The target is a protein containing a phosphotyrosine protein phosphatase I domain.

Target sequence: MKEKNYLFVCVENAGRSKMAEAFARHIGMNAKSAGTIPSSSVNSMVAQAMKERGIDLTDSRPVMLDDNLINWADMVIIMGCSLQDACPAPVLAAMQKKIVDWNIPDPKGKTMDEVRSIRDTIEKKVLQLAGEVAQINRKK

The starting binder is a 64-residue minibinder: SFFEERFGFDPEIREAFRHLEAGRYEDYDRVMRALAARNPDPEAVLDKGFKIFLVEMIRKHAAR

Backbone model:
Amino acid sequence: MKEKNYLFVCVENAGRSKMAEAFARHIGMNAKSAGTIPSSSVNSMVAQAMKERGIDLTDSRPVMLDDNLINWADMVIIMGCSLQDACPAPVLAAMQKKIVDWNIPDPKGKTMDEVRSIRDTIEKKVLQLAGEVAQINRKK
Amino acid sequence: SFFEERFGFDPEIREAFRHLEAGRYEDYDRVMRALAARNPDPEAVLDKGFKIFLVEMIRKHAAR
């Protein structure tokens, strides 16, 4: 069976989506990440927080979200966006199976302890996602 | 249009989203960065752009 393709998205692809991508890949998920306005580099506090978990983001670079990435993805996880107020209900309904909003706080401008808390939340969400997928596949 | 009904109208943001409709993502990025750089609240501009980018992507893929 083909494994699902996961795409993690935030604005800059320098924090939340990079952490999620890294945790997902660490546990064997087929994952990528992107931003709508990518930064030049990964956030330095995010990189330090991930290094504390043994994950090296030194060569990781923010990338632009495009049609190729969306078409590649089986699921798109939005790290934090209040789309419920901004997105038309018929559009959301048409795409609910493919798009999930995790509503994770932005680590930019936060203390290192807050960044670590955001990292740990994302790790739990990735593990939960992996467990949910494994459960669904066993029942099919 | 869909954008005008959902997000109101801002001529500068409308140019950026014409690039999104045409799949010219690097041009979208360039225009949005320029708008943010001259706005007193750049994060609000980028957040609005992020929402509209995702809505357009959802719309494009819902039609397929």
């Amino acid at each position: 069976m083909k494994e699902k393709n996961y795409l993690f998205v935030c604005v800059e692809n320098a924090g939340r989506s990079k952490m999620a991508e890294a945790f997902a890949r660490h546990i064997g998920m087929n994952a990528k990440s992107a931003g709508t306005i990518p930064s030049s580099s990964v956030n330095s506090m995010v990189a330090q927080a991930m290094k504390e978990r043994g994950i090296d983001l030194t060569d990781s670079r923010p990338v632009m979200l495009d049609d190729n990435l969306i078409n590649w993805a089986d699921m798109v996880i939005i790290m934090g966006c209040s789309l419920q107020d901004a997105c038309p209900a018929p559009v959301l309904a048409a795409m609910q199976k493919k798009i999930v909003d995790w509503n994770i706080p932005d680590p930019k401008g936060k203390t290192m302890d807050e960044v670590r808390s955001i990292r740990d939340t994302i790790e739990k969400k990735v593990l939960q996602l992996a467990g949910e997928v494994a459960q669904i596949n066993r029942k099919k | 249009s869909f954008f005008e009904e959902r997000f109101g109208f801002d001529p500068e943001i409308r140019e950026a989203f014409r690039h999104l409709e045409a799949g010219r993502y690097e041009d979208y990025d360039r225009v949005m960065r320029a708008l943010a750089a001259r706005n007193p609240d750049p994060e609000a501009v980028l957040d609005k752009g992020f929402k509209i980018f995702l809505v357009e992507m959802i719309r494009k893929h819902a039609a397929r």

The target's site combines nonpolar residues, including V11, I37, I70, V76, I78, M95 and I99, with polar ones such as T36, D67 and D85. Every structure, gain, loss and tie described here is a computational estimate, not a measurement. Each round mutates the parent, meaning the best binder so far, and is judged against it.

## Round 1: F50R

Problem: How does F50R affect the binder's recognition of the target?

Solution: Predicted recognition suffers. F50, in binder helix 4, lies against target V9, C10, V11, T36, I78 and C81. With arginine, no reliable pose emerges, perhaps because this largely nonpolar pocket accommodates a charge poorly. The parent stays.

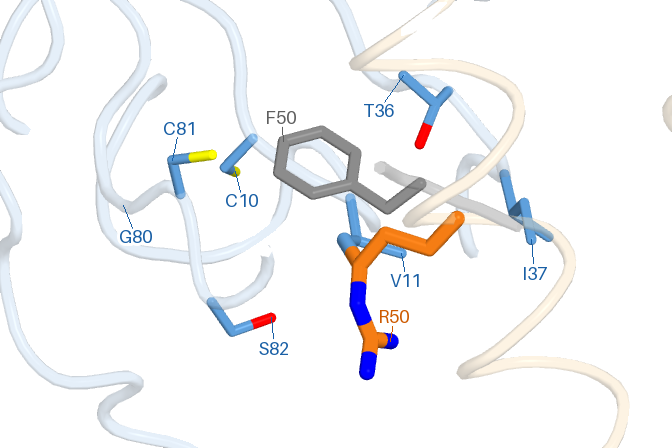
F50R near target V11, T36 and C81, with the old side chain gray, the new one orange and target residues blue. Here and below, any dashes link polar atoms that lie close in one sampled model; some don't hold up in repeat predictions, and the text doesn't count them.

## Round 2: Y25H, D29K and L54R

Problem: How would you describe the impact of Y25H, D29K and L54R on binding?

Solution: Negative, the prediction suggests. In the parent's helix 3, Y25 hydrogen-bonds to target D67 and D29 touches target M64; in helix 4, L54 meets target I78, C81 and L83. The variant's placement is uncertain. Burying arginine may be costly, but no mutation is tested alone. All are dropped.

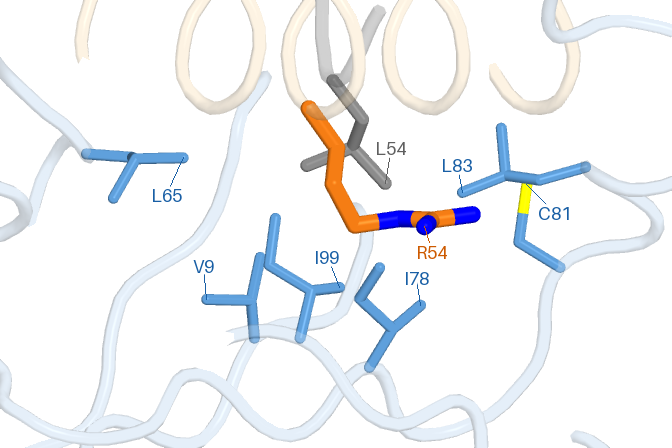
L54R near target I78, C81 and L83, with the variant overlaid on the parent's pose.

## Round 3: H61L

Problem: Does H61L make this binder stickier to the target?

Solution: Yes, much stickier, as modelled. H61, late in helix 4, touches target I70 and M95 and hydrogen-bonds to N71. Leucine gives up that bond, keeps both packing partners and adds target V76, while its backbone bonds to target K98. This greasy patch seems to prefer a hydrocarbon side chain. H61L is carried forward.

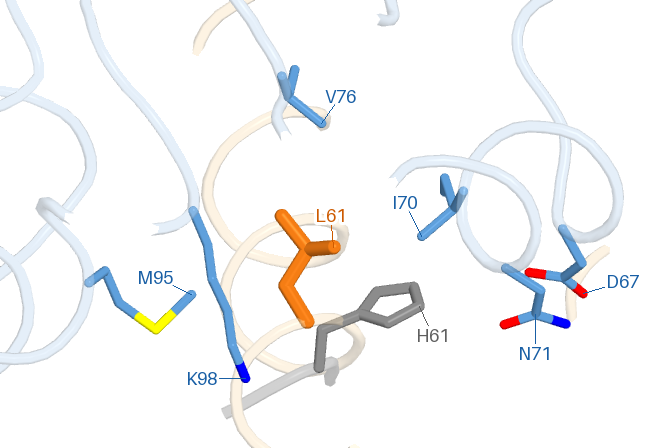
H61L among target I70, N71, V76, M95 and K98.

## Round 4: F53L

Problem: What does F53L do to recognition?

Solution: Predicted recognition suffers badly. F53, in helix 4, rests on target T36 and L65, and leucine leaves the binder without a dependable pose. Both residues are hydrophobic, so the ring's size or flatness probably matters. F53 stays.

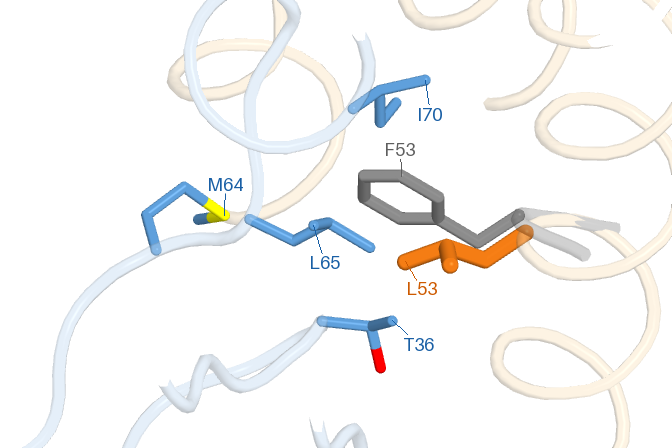
F53L near target T36 and L65, with the variant superimposed on the parent's pose.

## Round 5: F2W, F50H and M57L

Problem: What is the impact of F2W, F50H and M57L on binding?

Solution: Positive, by the computed estimate. In helix 1, W2 loses F2's steady contact with target A86, C87 and P88. H50 fills less of its pocket but retains a ring and gains a hydrogen bond to target T36. L57, in helix 4, keeps target I70 and trades V76 for I99. Binder Y28 also gains a bond to the target's T36 backbone. Credit cannot be divided, and all three mutations are kept.

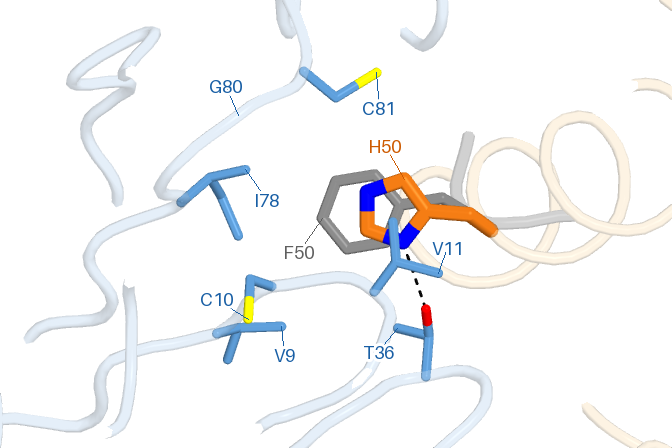
F50H beside target V11, T36 and C81.

## Round 6: Y28F

Problem: Does Y28F make the binder stickier?

Solution: No, it is predicted to be about equally sticky. Removing this helix 3 hydroxyl ends the hydrogen bond to target T36, while the ring still leans on I37. The bond appears dispensable. The parent stands.

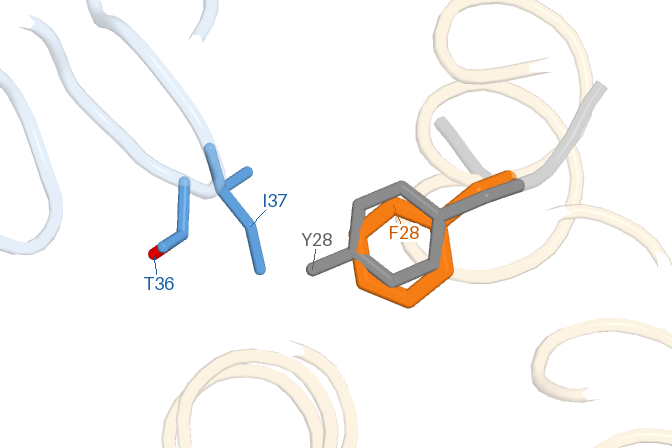
Y28F next to target T36 and I37.

## Round 7: V55H

Problem: How does V55H affect recognition?

Solution: Predicted recognition improves. V55, in helix 4, simply touches target A86, whereas histidine hydrogen-bonds to that residue's backbone. Binder W2 also settles against target C87 and P88. The new polar link plausibly helps, although other contacts shift too. V55H joins the parent.

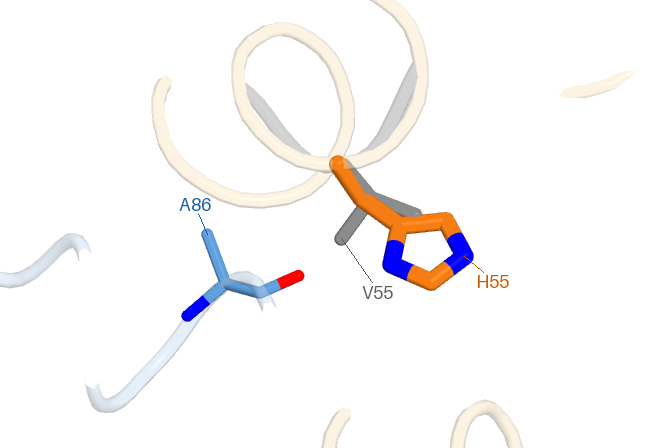
V55H beside target A86.

## Round 8: L61D

Problem: How would you describe the impact of L61D?

Solution: Strongly negative for predicted binding. Aspartate forms a salt bridge with target K97 and still touches M95, but loses target V76, I99 and the backbone bond to K98. An ion pair apparently cannot replace leucine's nonpolar packing. L61 remains.

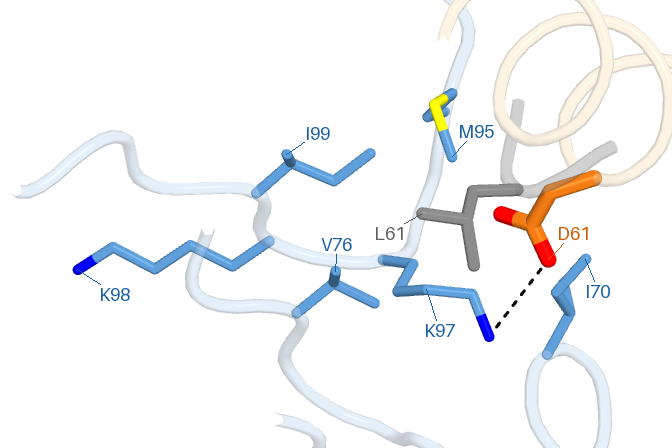
L61D near target V76, M95, K97 and I99.

## Round 9: R33K

Problem: Is the binder stickier with R33K?

Solution: No, about equally sticky in the model. Lysine preserves this helix 3 residue's hydrogen bond to the target's P38 backbone and adds contact with I37. Either long, positive side chain seems adequate. The parent is unchanged.

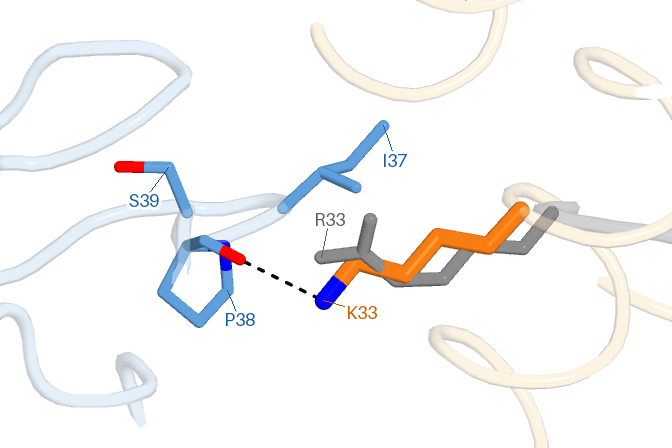
R33K alongside target I37 and P38.

## Round 10: Y28N

Problem: What effect does Y28N have on recognition?

Solution: Predicted recognition looks essentially the same. Asparagine loses both tyrosine's bond to target T36 and its packing on I37. Together with Y28F, this suggests that neither hydroxyl nor ring is essential. Y28 is retained.

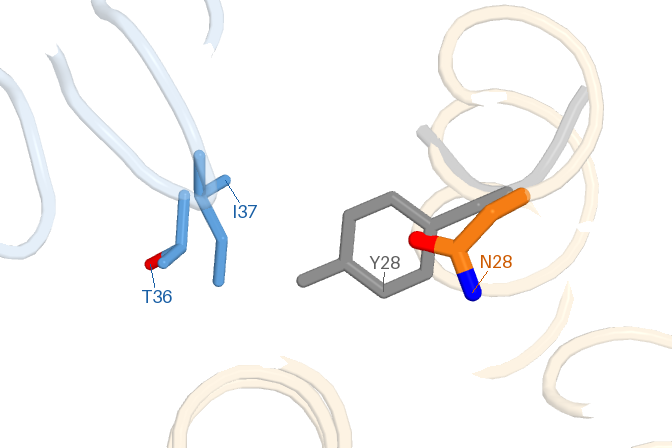
Y28N near target T36 and I37.

## Round 11: L61R

Problem: What is the impact of L61R on binding?

Solution: Negative, according to the prediction. Arginine hydrogen-bonds to the backbone of target I70, A73 and D74 and touches V76, but leaves M95 and I99. Its long hydrocarbon stem may explain why it costs less than aspartate. Leucine stays.

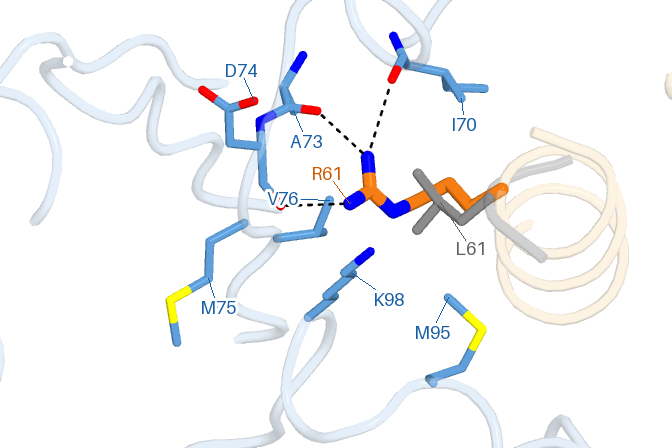
L61R among target I70, A73, D74, V76 and M95.

## Round 12: E43D

Problem: Does E43D make the binder stickier?

Solution: No, predicted stickiness is about equal. E43, in helix 4, only grazes target K108, and the shorter aspartate makes no lasting contact. There is seemingly little to lose here. The parent stands.

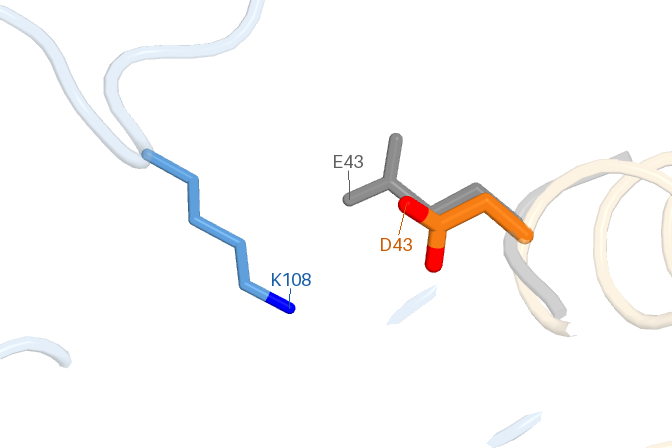
E43D near target K108.

## Round 13: F7Q

Problem: How does F7Q affect recognition?

Solution: Predicted recognition suffers. F7, in helix 1, merely brushes target D85 and A86. Glutamine gains a hydrogen bond to the D85 backbone as binder R6 loses its own. That exchange does not clearly explain the decline. F7 is kept.

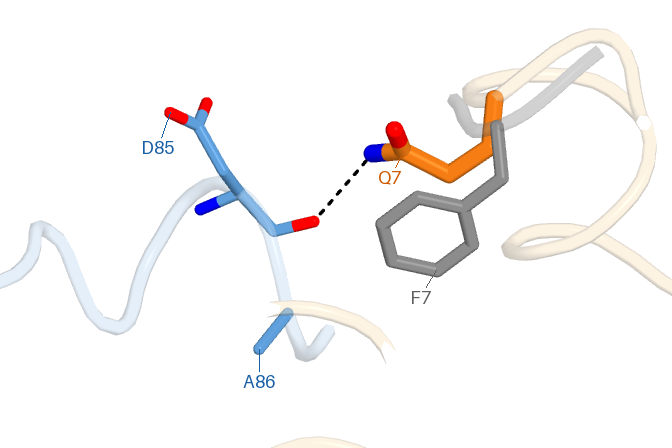
F7Q beside target D85 and A86.

## Round 14: H50A

Problem: How would you describe the impact of H50A?

Solution: Strongly negative, as computed. Alanine still touches target V11 but loses both the packing and the hydrogen bond with T36. A methyl group probably leaves the pocket underfilled; given F50R, a ring seems to fit best. H50 stays.

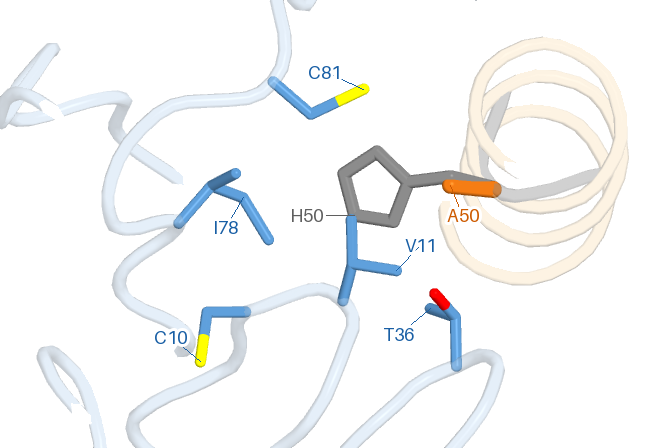
H50A near target V11 and T36.

## Round 15: K60G

Problem: Does K60G make the binder stickier?

Solution: No, it is expected to be far less sticky. K60, in helix 4, forms a salt bridge with target D67 and lies against I70. Glycine loses both and may also loosen the helix. K60 remains.

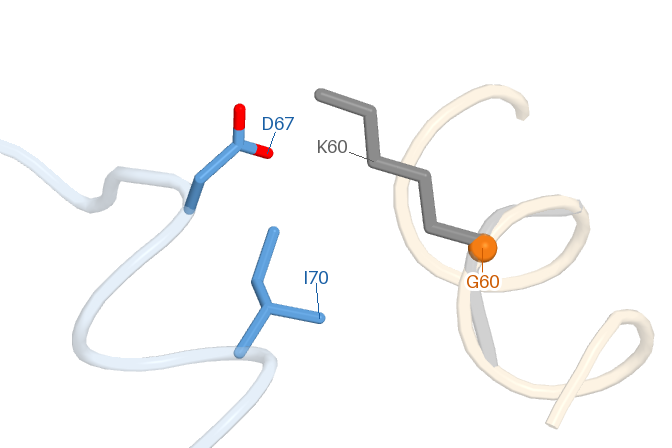
K60G beside target D67 and I70.

## Round 16: D29G, L46F and K51M

Problem: What do D29G, L46F and K51M do to recognition?

Solution: Predicted recognition looks essentially the same. G29 has only a faint contact with target M64. In helix 4, F46 meets target I37 as leucine does, and M51 swaps lysine's salt bridge with target D85 for packing on D85 and A86. Gains and losses could be cancelling. None is adopted.

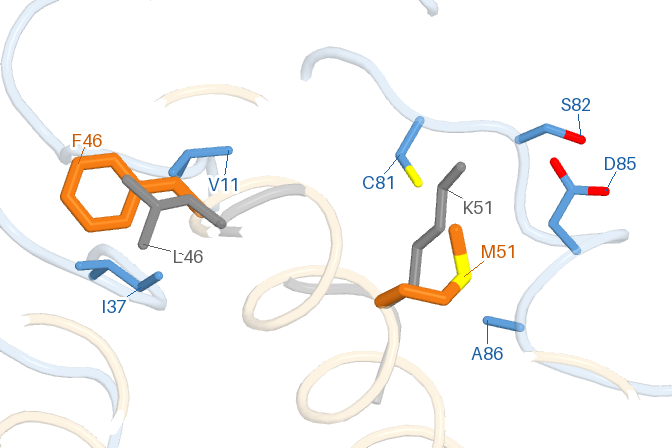
K51M and L46F near target I37, D85 and A86.

## What this target wants

The best design comes from round 7, carries F2W, F50H, V55H, M57L and H61L, and is predicted to bind far better than the start.

Final sequence: SWFEERFGFDPEIREAFRHLEAGRYEDYDRVMRALAARNPDPEAVLDKGHKIFLHELIRKLAAR

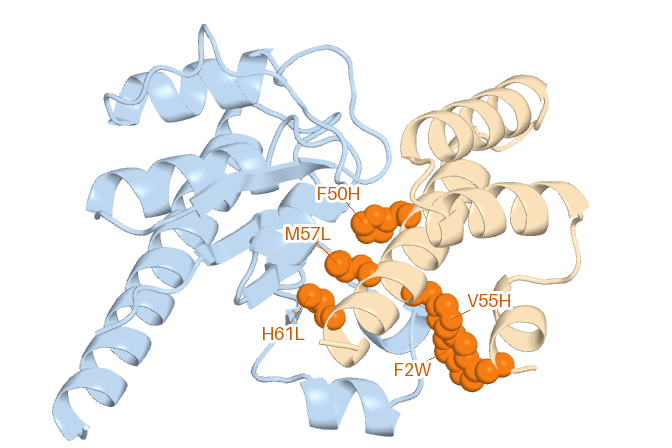
The whole final complex, with the target pale blue, the binder pale orange and side chains differing from the start as orange spheres.

The predictions favor an interface carried by binder helix 4. They prefer a ring at 50 against target V11 and T36, phenylalanine at 53 against T36 and L65, and leucine at 61 against V76, M95 and I99. Binder L54, L57 and I58 supply further nonpolar packing, though their separate contributions are untested. The favored polar partners are histidine at 55 for the target's A86 backbone and lysine at 60 for target D67.

Binder positions 28, 33 and 43 tolerate the substitutions tried. The predictions argue against arginine at 50, either charge at 61, shrinking 50, 53 or 60, and glutamine at 7. Here, a new hydrogen bond or salt bridge helps little if it displaces good nonpolar packing.